Designing an antibody Fv against FlgN

The target was the flagellar protein FlgN from Geobacter, or possibly one domain of it. The site was a helical surface mixing charged and polar side chains with exposed nonpolar ones. All structures and binding effects described here were computed, and none was measured.

Target sequence: MSMTLGDLLVDAERQSSLLLQEAEKLLRDLDIIADDELAQLLARRQEIVDWFQNFDVRLYDCMDGSPDAQAAVAKFRICQKETMERILEIDAMTVALAKGRLASIGDALAACAKEAKVLSAYGETVGGTRRHRLDSVL

Starting Fv: VH: QVQLQESGPGLVKPSETLSLTCAVSGYSISSYGSLGWIRQPPGKGLEWIGSISRYGSTYYNPSLKSRVTISVDTSKNQFSLKLSSVTAADTAVYYCAGITYWYYGIDNWGQGTLVTVSS VL: QSVLTQPPSVSAAPGQKVTISCSGSSSNIGDYDISWYQQLPGTAPKRLIYDNSNRASGIPDRFSGSKSGTSATLGITGLQTGDEADYYCGTLEGSNAIVFGGGTKLEIK

The predicted pose of the binder on its target:
Amino acid sequence: MSMTLGDLLVDAERQSSLLLQEAEKLLRDLDIIADDELAQLLARRQEIVDWFQNFDVRLYDCMDGSPDAQAAVAKFRICQKETMERILEIDAMTVALAKGRLASIGDALAACAKEAKVLSAYGETVGGTRRHRLDSVL
Amino acid sequence: QVQLQESGPGLVKPSETLSLTCAVSGYSISSYGSLGWIRQPPGKGLEWIGSISRYGSTYYNPSLKSRVTISVDTSKNQFSLKLSSVTAADTAVYYCAGITYWYYGIDNWGQGTLVTVSS
Amino acid sequence: QSVLTQPPSVSAAPGQKVTISCSGSSSNIGDYDISWYQQLPGTAPKRLIYDNSNRASGIPDRFSGSKSGTSATLGITGLQTGDEADYYCGTLEGSNAIVFGGGTKLEIK
Repeated sequence: MSMTLGDLLVDAERQSSLLLQEAEKLLRDLDIIADDELAQLLARRQEIVDWFQNFDVRLYDCMDGSPDAQAAVAKFRICQKETMERILEIDAMTVALAKGRLASIGDALAACAKEAKVLSAYGETVGGTRRHRLDSVL
Repeated sequence: QVQLQESGPGLVKPSETLSLTCAVSGYSISSYGSLGWIRQPPGKGLEWIGSISRYGSTYYNPSLKSRVTISVDTSKNQFSLKLSSVTAADTAVYYCAGITYWYYGIDNWGQGTLVTVSS
Repeated sequence: QSVLTQPPSVSAAPGQKVTISCSGSSSNIGDYDISWYQQLPGTAPKRLIYDNSNRASGIPDRFSGSKSGTSATLGITGLQTGDEADYYCGTLEGSNAIVFGGGTKLEIK
């Protein structure tokens, strides 16, 4: 069964909409998403990207060269560009949040390292003189 | 404010063609990915009649397929339904519908118009 | 016969919680996101939930939605008398058709 140009463009728009949906979901859930959920989300995004592999060939095979076909493809390219621009905008927000979260983790780890260094220095002082006090306290 | 409003005859005789128009205000119908018609017989549930994509592909409920035609007039910001060979079973409230992205569901519903099929 | 199965009615007291189920198959709820619609008496349906769990604009957070496998659930907490309505689930069937549940009448007693 041959697919009409209209059906192909509907399917392509649906795939682009799925990609937008995945981008929105990741931005919304970035702070709470588990590692395996993130991996599954990224895998679904890759499947959508893979669906567009050879799309130009499939598009060409469906076109009859008519003015109606050319108009439909032109409309699709405009809509597709708008959707891709929105996805890129959302992805940029996600990257900014991820960088902010990574910086916060780095600050927390640095604070933990500073605490460990203070406790180690305190333990060295306690271990010398305070080993007797630490034993008496315990 | 986006509004969808159905118009057409409220009474149609058996075997004739039911013809409805949906006028859209506050939004371009070209911005919907799909435009559709849903009906609801009195006291019954919702039944999808059919849809037309922005690319002109039509999809119809198999139980109605041979009797349904959906068309778009972008210059008037309107789309239409024709249902041929009607019977009393086609008496229902008819809603037009707009769908921006498929995962949005039906974004906008029309107000609904009762069409009665009676002799 | 609706493609998606909903209970014909549910009832609860004001302030309580209710859930409304929607059961389908792999070719609809399994593959596609579900939406929920509220139809107040004498009015057109209104979208409550789309994309399984997202609230439409202006819908209070006491409305919630979820999907698991081929089933979906609408949750309503803090029930008010104004919530008395028919509730429909809807989704795609086989990518190109729209299908609805049979509707659930919510009665507030």

Heavy and light chain residues carry the prefixes H: and L:, and target residues carry none. Numbering runs sequentially along each chain rather than following an antibody scheme.

In the starting model, CDR-H2 addressed one end of the site. H:R54 formed a salt bridge with E13, H:Y55 lay against L9, V10, E13, K75 and F76, and H:S57 and H:Y59 hydrogen-bonded to D7. In CDR-H3, H:Y101, H:W102 and H:Y103 covered the stretch from R14 to E24, while the light chain made polar contacts with R14, Q21 and R28. Each trial modified the baseline, meaning the best design up to that point.

Trial 1. The H:Y55F + L:S95H form was predicted to perform on a par with the baseline. Phenylalanine in CDR-H2 kept most of the tyrosine's packing, but lost touch with V10 and had no hydroxyl to offer E13. Histidine in CDR-L3 retained the backbone hydrogen bond to R14, leaned on D7 and added a hydrogen bond to D11. Nearby, H:W102 traded L18 for V10, H:Y59 bonded to the D7 backbone, and L:D33 released Q21. Gains and losses may have cancelled, and neither change was kept.

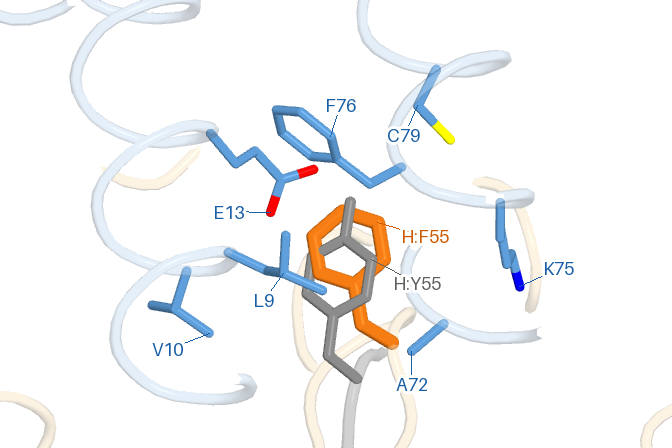
H:Y55F with target L9, V10, E13, K75 and F76, showing the old side chain in gray, the new one in orange and the target's residues in blue. The close-ups each come from a single predicted structure, whose polar contacts are dashed; the discussion ignores those that don't recur across predictions.

Trial 2. After H:Y101V + L:S95T, the binder was expected to bind more loosely. Previously, H:Y101 had rested on L20 and L:S95 had made a backbone hydrogen bond to R14. The variant could not be placed reliably, so its contacts were unknown. A short valine might not reach L20, but the threonine could also have contributed. Both were dropped.

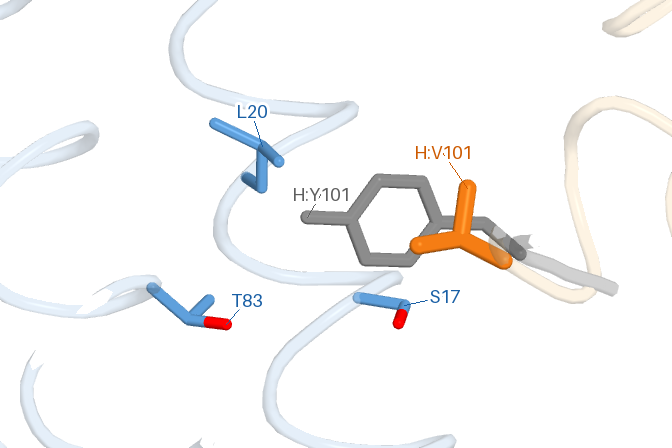
H:Y101V with target S17, L20 and T83.

Trial 3. Mutant L:L92E showed enhanced target binding in the prediction. Leucine at this CDR-L3 position had only grazed R14, whereas glutamate formed a salt bridge with it. Giving the exposed arginine an oppositely charged partner apparently outweighed the loss of hydrogen bonds from H:Y59 to D7 and from L:S95 to R14. With only one residue changed, the gain could be assigned to it, and L:E92 joined the baseline.

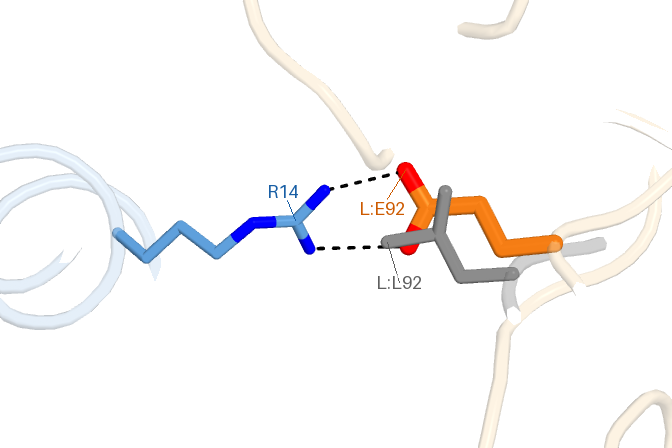
L:L92E with target R14.

Trial 4. Swapped into the baseline, H:S57P + L:N54T boosted predicted binding. In CDR-H2, serine's hydrogen bond to D7 gave way to proline packing against G6 and V10. Glycine leaves an opening on a helix surface, which a compact nonpolar ring may suit. In CDR-L2, threonine lost asparagine's hydrogen bond to R28 and merely brushed it. H:Y55 also lost its bond to E13. The new packing offered a plausible explanation, although neither change was tested alone. Both were carried forward.

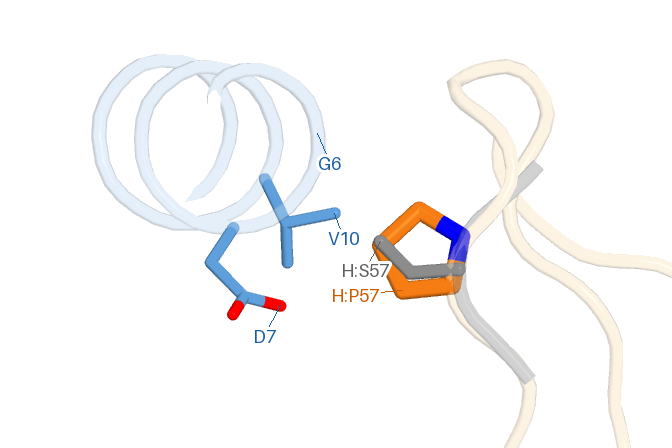
H:S57P with target G6, D7 and V10.

Trial 5. The H:Y55A + H:W102Q form was predicted to perform far worse than the baseline, and no dependable pose emerged. H:Y55 had covered the patch around L9, V10 and F76, and H:W102 had lain against R14 and L18. Alanine is much smaller than tyrosine, and glutamine lacks tryptophan's broad, flat face. Lost packing was the likely cause, though its division between the two positions was unknown. The baseline stood.

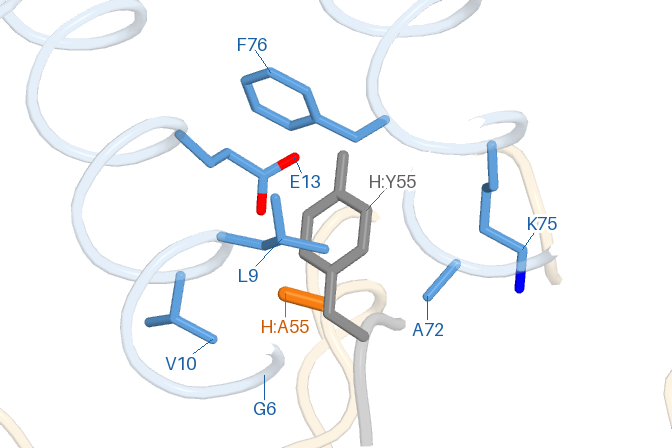
H:Y55A, laid onto the baseline's pose, with target L9, V10, E13, K75 and F76.

Trial 6. After H:Y104F + L:D33E, the binder was modelled as binding more loosely. H:Y104 in CDR-H3 had made only glancing contact with E24, and phenylalanine made no lasting contact at all. In CDR-L1, glutamate hydrogen-bonded to Q21 just as aspartate had. The missing hydroxyl or the longer, more flexible acid may have mattered, but these small differences in contact did not clearly explain the result. Neither change was retained.

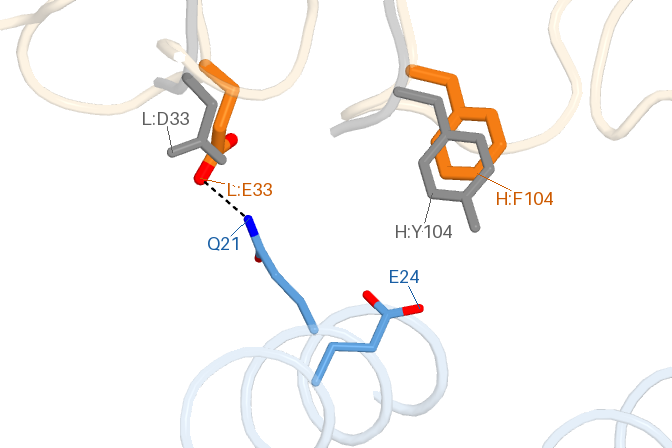
H:Y104F + L:D33E with target Q21 and E24.

Trial 7. Mutant H:Y101E had greatly diminished predicted binding. Glutamate found a hydrogen bond to S17 but abandoned the tyrosine's packing on L20, and H:Y55 lost contact with K75. This single change showed that the position mattered. A charged carboxylate was probably a poor substitute for an aromatic ring beside a leucine, even with a polar partner available. Tyrosine stayed.

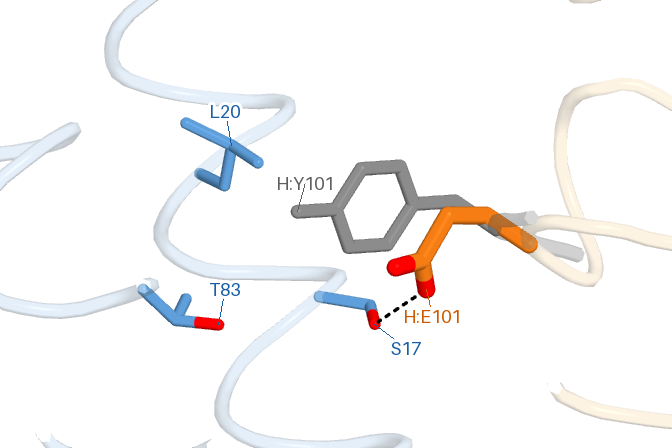
H:Y101E with target S17, L20 and T83.

Trial 8. Introduced into the baseline, H:Y55M + H:T100E + L:T54R improved computed binding. Methionine covered the same residues as tyrosine, suggesting that this patch needed nonpolar bulk more than a ring. H:E100 came into slight contact with R86, where threonine had touched nothing consistently. L:R54 formed a salt bridge with E24 and packed against R28, despite sharing its positive charge. H:R54 regained packing on E13. The salt bridge was an appealing explanation, but no change was isolated. All three entered the baseline, in which H:Y101 now also hydrogen-bonded to R86, and H:Y104 to E24 and R86.

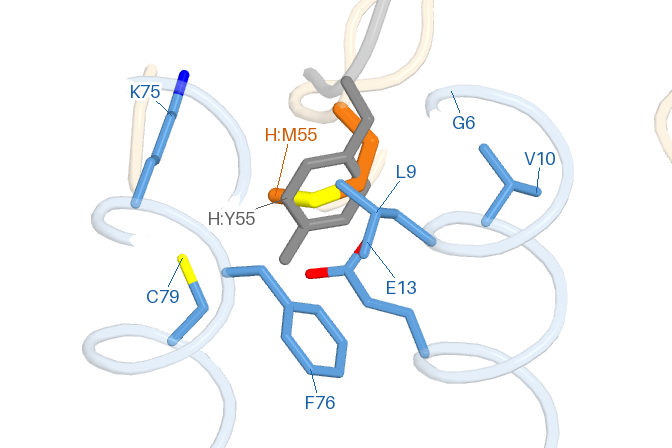
H:Y55M with target L9, V10, E13, K75 and F76.

Trial 9. The H:Y101E + L:R54N + L:A97N form was predicted to fare far worse than the baseline. H:E101 bonded to S17 and this time still touched L20, but the hydrogen bond to R86 was gone. L:N54 stayed against R28 without the salt bridge to E24. Position L:97 had no stable target contact as either residue. Given trial 7, the glutamate was a likely contributor, and simply touching L20 seemed insufficient. The set was discarded.

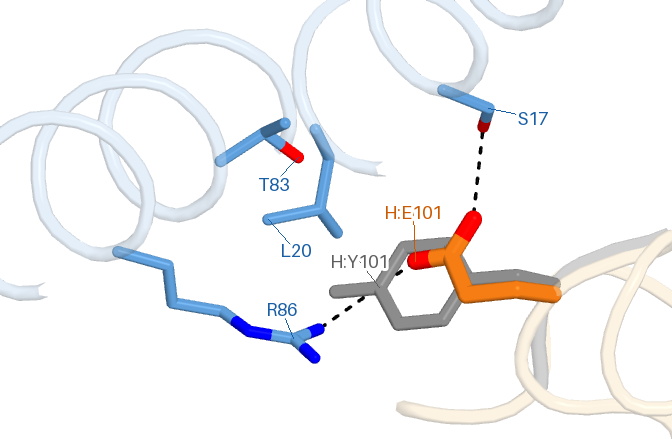
H:Y101E with target S17, L20, T83 and R86.

Trial 10. After H:Y101W + H:Y104M + L:R54K, the binder was expected to bind much more loosely, and its position on the target was uncertain. Both heavy chain changes removed hydroxyls suited to hydrogen bonding with R86 or E24, and tryptophan added bulk beside L20. Lysine kept the charge that had paired with E24, but lacked arginine's flat guanidinium group. Any of these could have contributed, and none was kept.

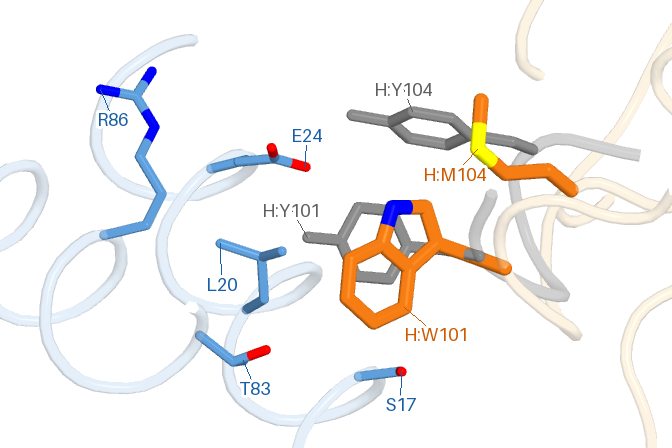
H:Y101W + H:Y104M with target S17, L20, E24, T83 and R86.

Trial 11. Mutant H:Y101E, now made alone on the updated baseline, showed sharply diminished binding in the prediction. The tyrosine had linked L20 and R86, and without it no trustworthy pose was found. An acid might seem a natural partner for R86, but a nearby opposite charge evidently could not make up for the tyrosine's shape and reach. This change alone could have accounted for trial 9. The baseline was unchanged.

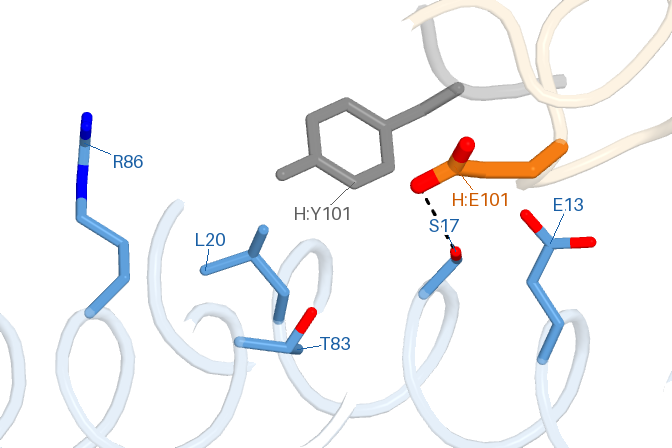
H:Y101E with target E13, S17, L20, T83 and R86.

Trial 12. Placed in the baseline, H:Y59F + H:Y103D + H:Y104I severely impaired predicted binding, leaving no reliable model of the complex. H:Y59 had only skimmed D7 and V10. H:Y103, however, had lain along S17, Q21 and E24 and hydrogen-bonded to E24, so aspartate would remove a ring and bring like charges together. Isoleucine could not reproduce the bonds from H:Y104 to E24 and R86. The CDR-H3 changes were the likelier causes, and all three were set aside.

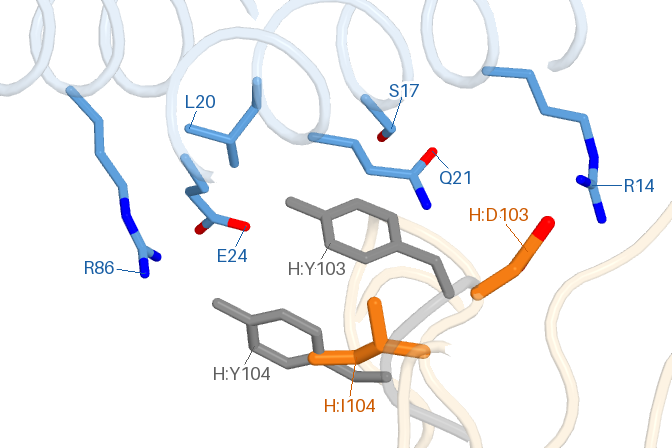
H:Y103D + H:Y104I, laid onto the baseline's pose, with target S17, Q21, E24 and R86.

Trial 13. The H:Y101F + H:Y103R + L:S95Q form was computed to perform far below the baseline. H:F101 lost L20 and R86, retaining only faint contact with E13 and S17. H:R103 grazed S17 and Q21 and did not pair with E24, despite its charge. L:Q95 packed against R14 and hydrogen-bonded to D11 instead of R14. Elsewhere, H:W102 shifted from L18 to S17, H:R54 lost packing on E13, and L:R54 lost its salt bridge. Such widespread losses suggested that the two tyrosines helped seat the whole Fv. Nothing was carried forward.

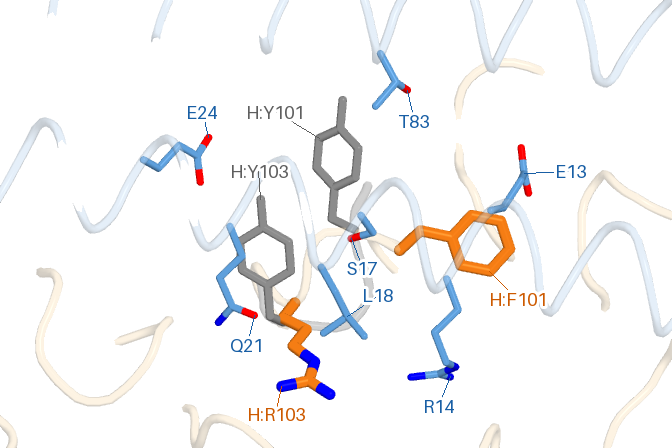
H:Y101F + H:Y103R with target E13, S17, Q21 and E24.

Trial 14. After H:R54L + H:E100D + H:Y104D, the binder was predicted to bind far more loosely and could not be positioned with confidence. H:R54 had packed on E13 and C79, formed a salt bridge with E13 and made a backbone hydrogen bond to K75. Leucine could not supply that charge pairing. H:D100 shortened a side chain that had scarcely reached R86, and H:D104 put an acid where tyrosine had bonded to E24. These possible costs could not be separated, and the baseline remained.

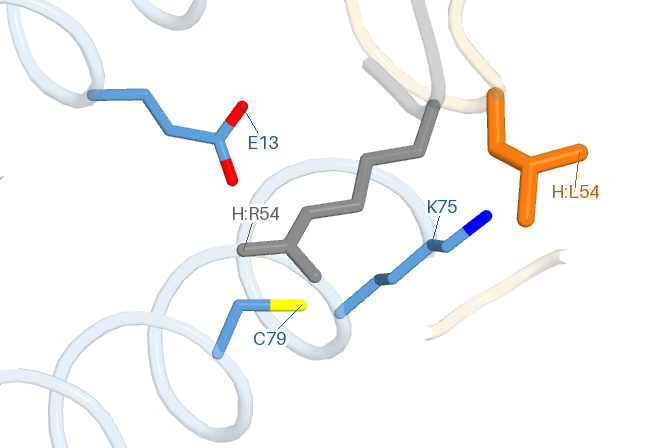
H:R54L, laid onto the baseline's pose, with target E13, K75 and C79.

Trial 15. Mutant H:Y59F + L:D33E + L:S95A had strongly diminished predicted binding, with no credible pose. H:Y59 had been marginal near D7 and V10, L:D33 had hydrogen-bonded to Q21, and L:S95 had hydrogen-bonded to R14. Alanine removed the serine's hydroxyl, and L:D33E had also appeared in the weaker design of trial 6. Still, the old contacts did not fully explain so large a drop from such conservative changes. None was adopted.

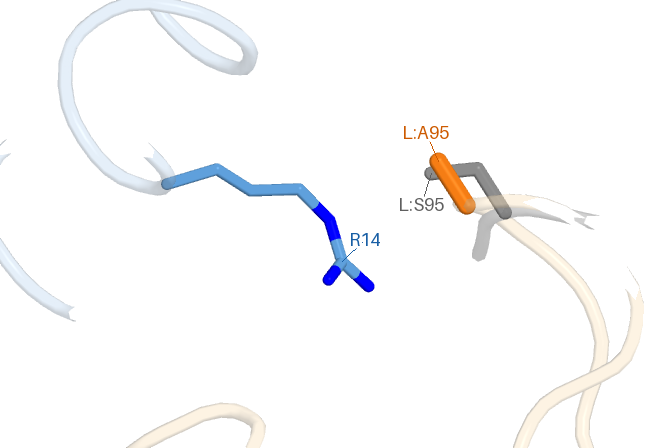
L:S95A, laid onto the baseline's pose, with target R14.

The best design overall came from trial 8. It differed from the start by H:Y55M + H:S57P + H:T100E + L:N54R + L:L92E, was predicted to bind far better, and had a confidently modelled interface.

Final Fv: VH: QVQLQESGPGLVKPSETLSLTCAVSGYSISSYGSLGWIRQPPGKGLEWIGSISRMGPTYYNPSLKSRVTISVDTSKNQFSLKLSSVTAADTAVYYCAGIEYWYYGIDNWGQGTLVTVSS VL: QSVLTQPPSVSAAPGQKVTISCSGSSSNIGDYDISWYQQLPGTAPKRLIYDNSRRASGIPDRFSGSKSGTSATLGITGLQTGDEADYYCGTEEGSNAIVFGGGTKLEIK

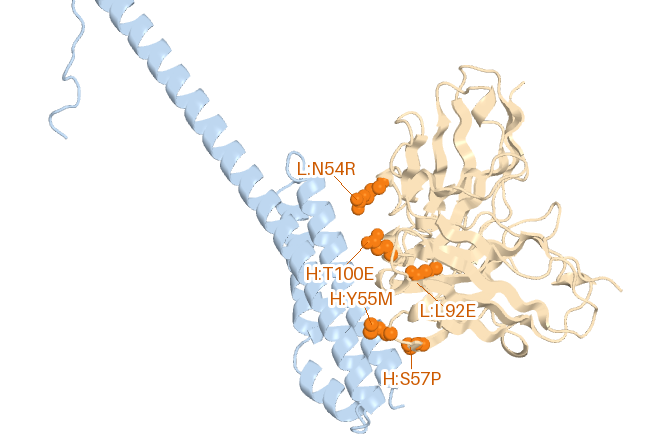
The final complex, with the target in pale blue, the binder in pale orange and side chains that differ from the start as orange spheres.

The predictions favored nonpolar packing at the CDR-H2 end of the site, with a sizeable side chain such as methionine at H:55 over L9, V10 and F76, and proline at H:57 against G6 and V10. In the middle, they favored an aromatic CDR-H3: H:Y101 spanning L20 and R86, H:W102 on R14 and L18, H:Y103 along S17, Q21 and E24, and H:Y104 bonding to E24 and R86. Around these, the favored design paired opposite charges, H:R54 with E13, L:E92 with R14 and L:R54 with E24. L:D33 and L:D51 hydrogen-bonded to Q21, and L:S95 and L:N96 to R14.

The clearest evidence, from single changes, was for glutamate at L:92 and against it at H:101. Less directly, the predictions argued against stripping bulk from H:55 and H:102, replacing the CDR-H3 tyrosines even with other aromatics, removing the charge at H:54, or lengthening L:D33.